We begin with a helical minibinder of 64 residues, for which modelling finds no settled position on its target, a DUF4261 domain-containing protein from Cardiobacterium. Every structure and every verdict on binding here is computed, not measured.

Here is the target: MFNVNGLLCSVALMPALVPGGEAERVALNAAFHYFRWDAVGAARQHQAHLLVAVLPLGDGAPSTIEVMSLYSKLVCTCLADDNTLGVYTSGTIFAPAFYRDACNALRHGALPVMAWIFIGMHHLLNEDGSNAYTIGLEQFNKMELEILASRHEPNELFTFLCSICDYLIANDITLRDGETIGFSEDEKLAITRSPRVAGVAEETLKIAY

And here is the starting binder: MKSLDKLEEKLKKLKPSSKEYLRIMIYVLMVMTSYHQGEITEEEAEEILKEFLEEVEEEEEERR

The two are predicted to dock like this:
């Protein structure tokens, strides 16, 4: 255990499974980093894990961005070992290479949104459209988001949610029921608070995208 | 799945920063997640991916 500018850092080998079957459970939602990587198989085959923790000390603690940035740098250092099977974090499991690539944003002073915020997407079989939701905005003291039955192409929907998350985190913005959001003068998308439909949080903010 | 294999081959030839790469990657991952969660069958996933592959190939022809 060591201190970095008021942050307690720990990397510990746990010669046991990730508790409670959590890695196995969330592997089913490994959509955006799960192309030809067997997330479920990796979760079922692991025999040990590294516990990486970054904890603020005292009242003058660094921002959540600083905490998460150091966390991601520590994780990427651990991933230099070719024996790593995956990264269980942010409500999902990442392929090691995907996590490292996403975290390259930190080298350029940008936020690694894809590593910090999981964006789940579901295809709607009986309707044209897709549902999308976030997991991870609560780490930044913000409500999770949902977009329901969007007629946008899935890649546009994904990119839009990434951009929204980046905007909220970078500028520390809290969206509220009844507000609008958009990236242009012509884009004023309604925000509505209601119980979840696709995600996992009890209530979410819906963006009419 | 035959359509998944073909889509994977297309991804290998694309730059990861391209719009085409992102479109294919996200669509495939969305369908495969639905399949792995039991929301659709393997046959349904293949049919959806086959239709998507046809769209991708049609768009490629339009760009030439």

Each design is compared with the best so far, the baseline. Replacements are always in the binder.

Our first design makes Y21F and M30L in helix 2, where neither residue has a reliable contact yet. If these go ahead, the baseline is predicted to remain the better binder. The pose stays uncertain, so contacts cannot tell us why.

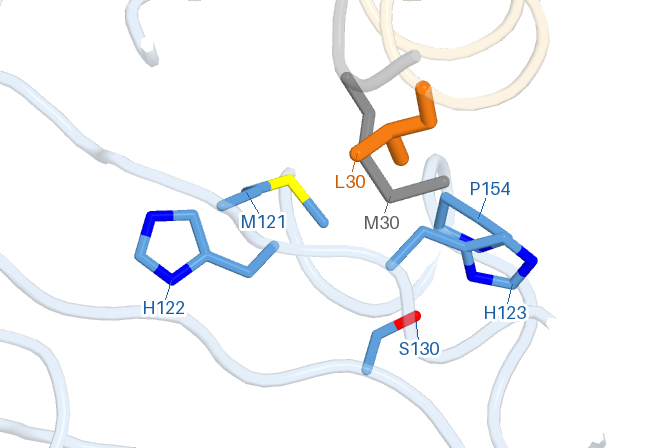
M30L near target M121, H122 and H123, with the old side chain gray, the new one orange and target residues blue. Only one of the repeated predictions is pictured each time, with dashes for its possible hydrogen bonds; the text goes by what most predictions agree on, which may be fewer bonds.

Next come L4E in helix 1 and Q37F in helix 2, again with no known partners. Predicted affinity decreases. We have traded a hydrophobic residue for a charge and an amide for a ring, and still have no dependable pose.

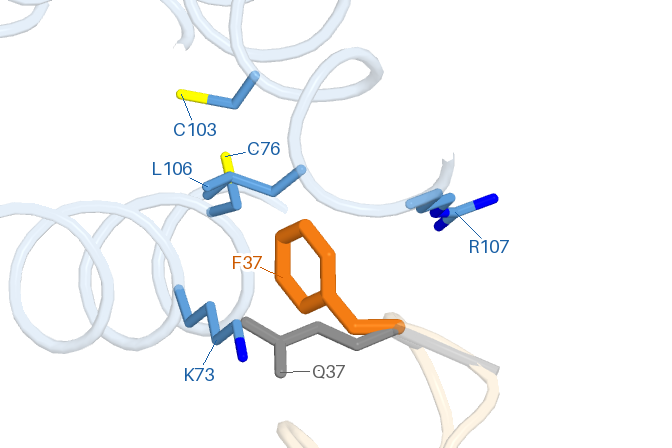
Q37F near target K73, C76 and L106, with the old binder laid onto the new pose.

Now take L22V and Y27H, which shrink two helix 2 side chains whose contacts are likewise undefined. This variant is expected to bind worse. It also fails to settle, and the start remains our baseline.

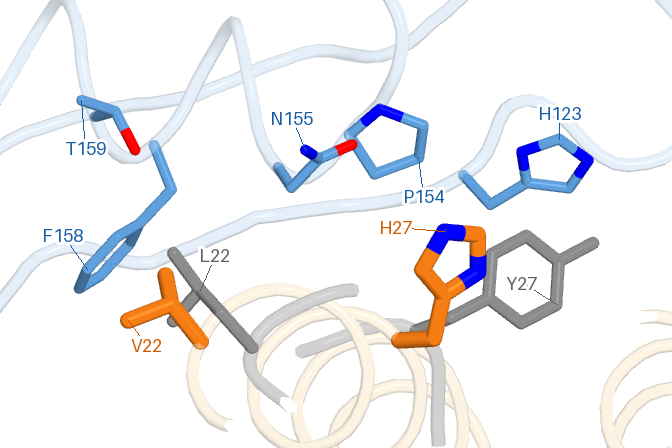
L22V and Y27H with target P154, N155 and F158.

T33S and S34T swap two neighbours in helix 2, neither with an established contact. The short version: much better predicted binding. A pose emerges, with S33 against target A31 and T34 hydrogen bonding to the backbone of target H123. Both positions keep a hydroxyl, so moving one methyl group may improve the fit, though we cannot credit either replacement alone. This becomes the baseline.

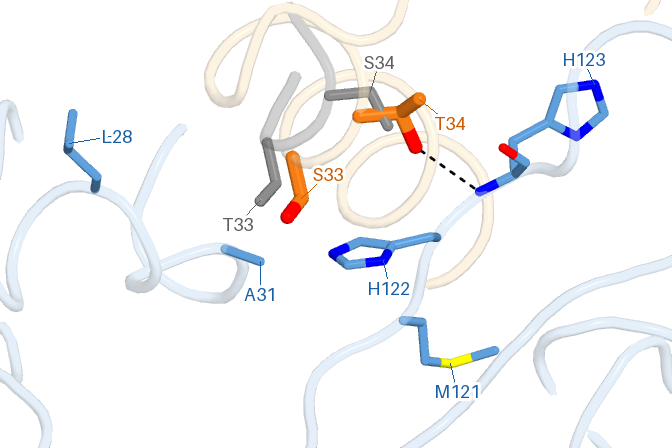
T33S and S34T with target A31 and H123.

In helix 3, E44F replaces a glutamate that just grazes target L125. The sequence containing it is modelled as binding far more loosely, and the pose becomes unreliable. So faint a contact does not explain that, but a nearby leucine is evidently no guarantee that a hydrophobic ring will help.

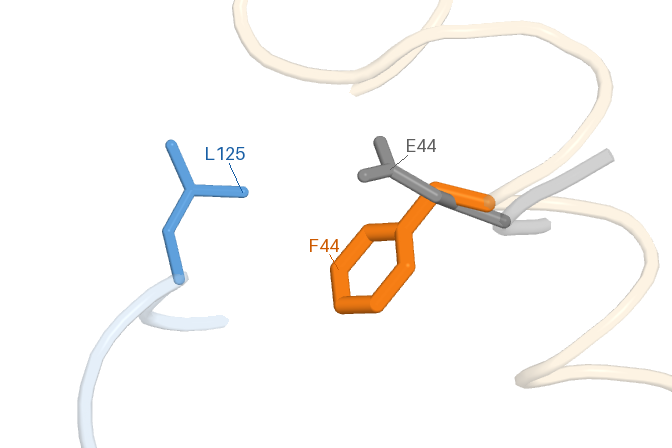
E44F beside target L125.

Back in helix 2, we try R23Q and V28R. The arginine rests on target N155, the valine on target F35. Assuming the binder acquires both, the complex is predicted to be far less stable. No clear pose survives. A long, charged side chain may suit that aromatic contact poorly, though losing R23 could also matter.

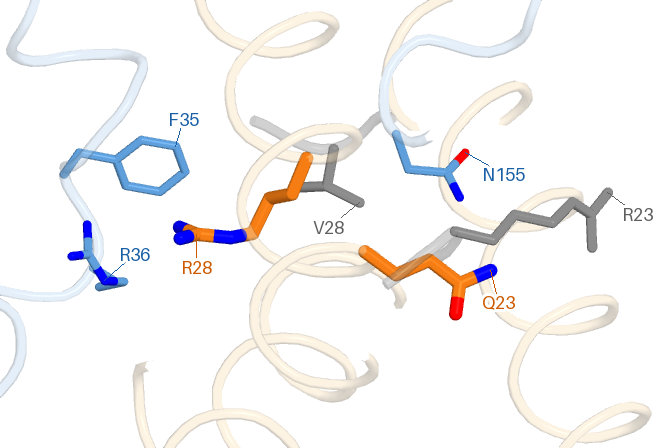
V28R and R23Q with target F35, R36 and N155.

R23Q appears again, now with E8I in helix 1, where the glutamate lies against target F35. With this pair, the baseline is expected to be much the stronger binder. Again the pose dissolves. The shared loss of R23 is a suspect, but we never see it alone.

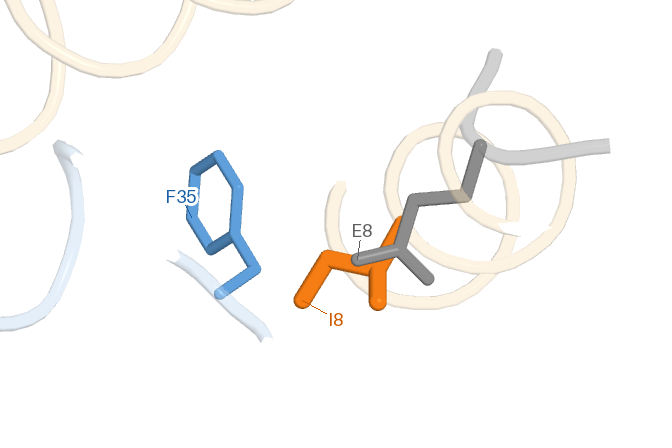
E8I beside target F35.

Consider L29F and M30H. The leucine touches target F32, while the methionine spans target M121, H122, H123 and P154. Computed affinity falls sharply, and the binder has no trustworthy placement. Perhaps a rigid, polar histidine cannot follow that surface as a flexible methionine does, although the phenylalanine may share the blame.

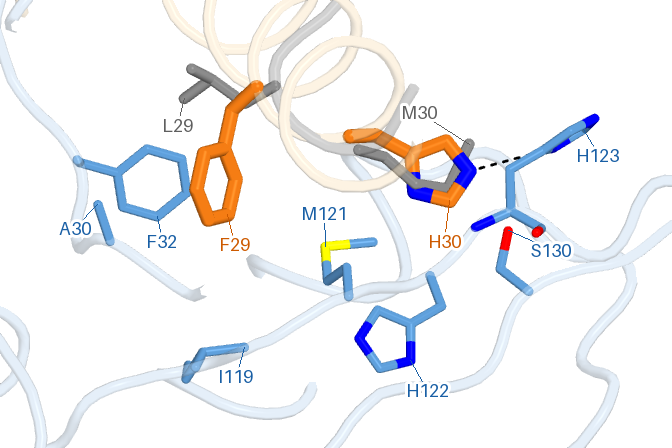
M30H and L29F with target F32, M121, H122 and H123.

The next design pairs L29Y with Q37N. L29 sits on target F32, and Q37 hydrogen bonds to target N29. This variant is predicted to bind better. Y29 keeps the F32 contact, reaches target M121 and hydrogen bonds to the backbone of target I119. N37 packs against target H122 and hydrogen bonds to it. Tyrosine plausibly suits a spot offering both hydrophobic surface and a backbone partner, but either replacement could be responsible. We carry both forward.

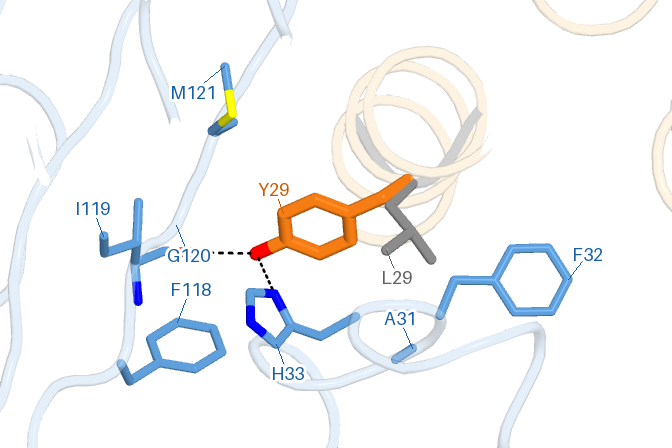
L29Y with target F32, I119 and M121.

H36M and E44T alter residues that only brush target L28 and L125, respectively. In brief, the prediction is much worse binding. M36 still skims L28, and T44 has no lasting contact. Elsewhere, binder M25 gains target Y34, while binder N37 stops packing on target H122. These small shifts hardly account for the drop.

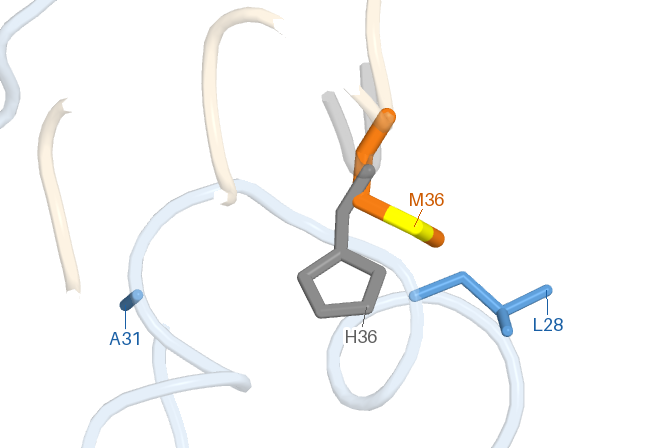
H36M with target L28 and A31.

Then we have I26E and E44D. The isoleucine nestles among target M121, P154, N155 and F158, while E44 is marginal at target L125. The modelled sequence binds far more loosely. Both new residues keep those neighbours, but binder Y29 loses its bond to target I119 and gains contact with target G120. Burying a carboxylate in a largely hydrophobic patch is probably costly. Still, every design that alters E44 has fared badly, so D44 may contribute.

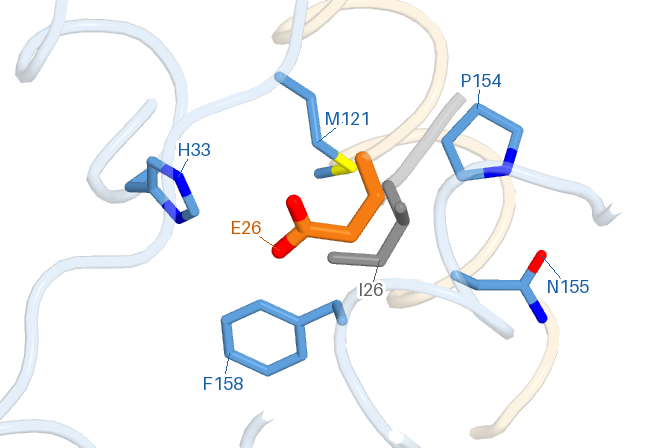
I26E with target M121, P154, N155 and F158.

E8D shortens a side chain that lies on target F35 and forms a salt bridge with target R36. With this replacement, we expect a more stable complex. Aspartate keeps both interactions, so the contacts alone do not explain the gain. Possibly the shorter acid gives up less flexibility in holding the bridge. This is our new baseline.

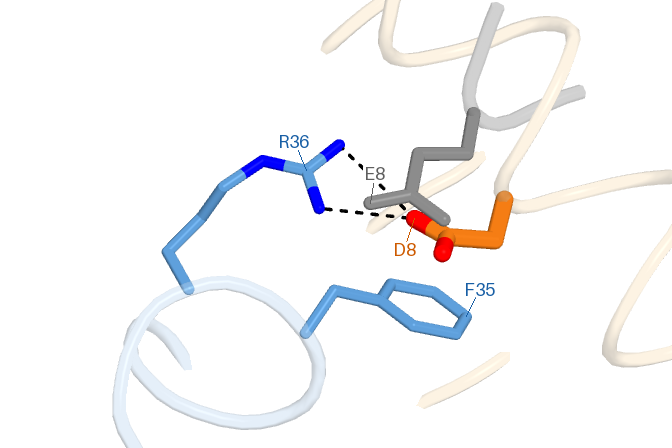
E8D with target F35 and R36.

We return to M30L, this time with E55K in helix 3. M30 covers target M121 through H123 and P154, and E55 has no regular partner. If both go in, the baseline is predicted to bind far better than the variant. L30 touches the same residues, and K55 finds no steady partner. Leucine's branched shape might fit less well, or the charge reversal might disturb the binder itself.

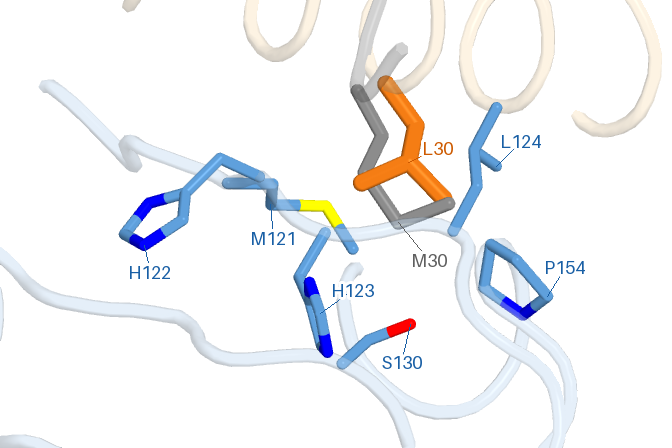
M30L with target M121, H122, H123 and P154.

Now M30L, at that same patch, accompanies E39L, in a loop where the glutamate lightly touches target H122 and H123. Predicted affinity goes down. Yet L30 adds target S130, L39 packs on target H122, and binder S33 hydrogen bonds to the backbone of target M121. More contacts need not mean a better fit. The pattern suggests methionine is preferred at 30, although its replacements always come with another.

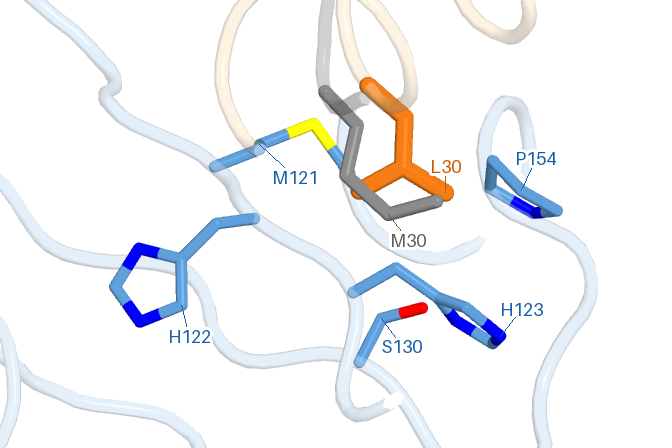
M30L with target M121, H123, S130 and P154.

N37Q restores the original glutamine, at a position now only in glancing contact with target N29 and H122. The variant is computed to bind worse, even though Q37 packs on both and hydrogen bonds to N29. Here the shorter amide is favored in its own right, perhaps because the longer one costs more to hold in place.

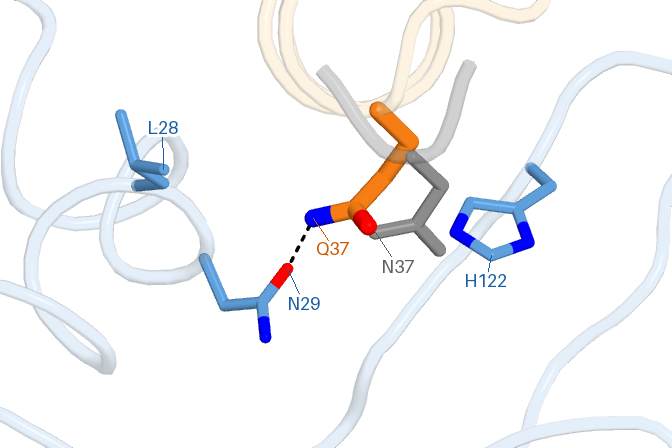
N37Q with target L28, N29 and H122.

The best design overall therefore carries E8D, L29Y, T33S, S34T and Q37N. It has a confident modelled interface and is predicted to bind far better than the start.

Its sequence is: MKSLDKLDEKLKKLKPSSKEYLRIMIYVYMVMSTYHNGEITEEEAEEILKEFLEEVEEEEEERR

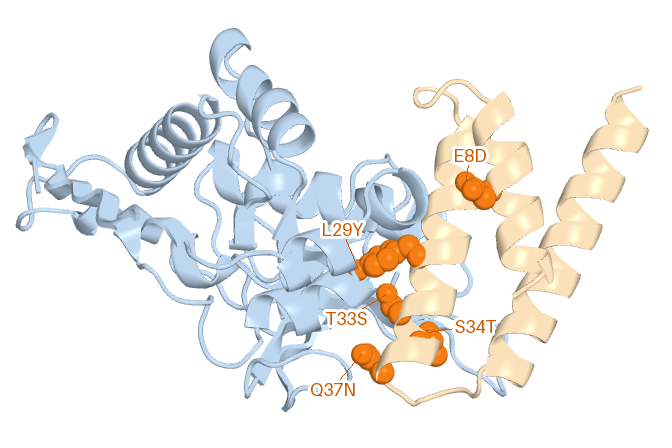
The final complex, with the target pale blue, the binder pale orange and side chains that differ from the start as orange spheres.

So what does this target want? The predictions favor an interface carried by helix 2, with hydrophobic side chains on two patches. Binder I26 and M30 cover the one around target M121 and P154. Binder L4, L11, M25, V28 and M32 cover target Y34 and F35.

Around these, the models favor precisely sized polar groups: tyrosine at 29 reaching the backbone of target I119, serine at 33 now bonding to target N29, threonine at 34 meeting the backbone of target H123, aspartate at 8 facing target R36, and asparagine at 37.

They argue against phenylalanine at 44 and, less certainly because the replacements come in pairs, against charges at 26 or 28 and against giving up R23, M30 or the glutamate at 44. Small changes in shape fare best here, and extra contacts alone do not promise better predicted binding.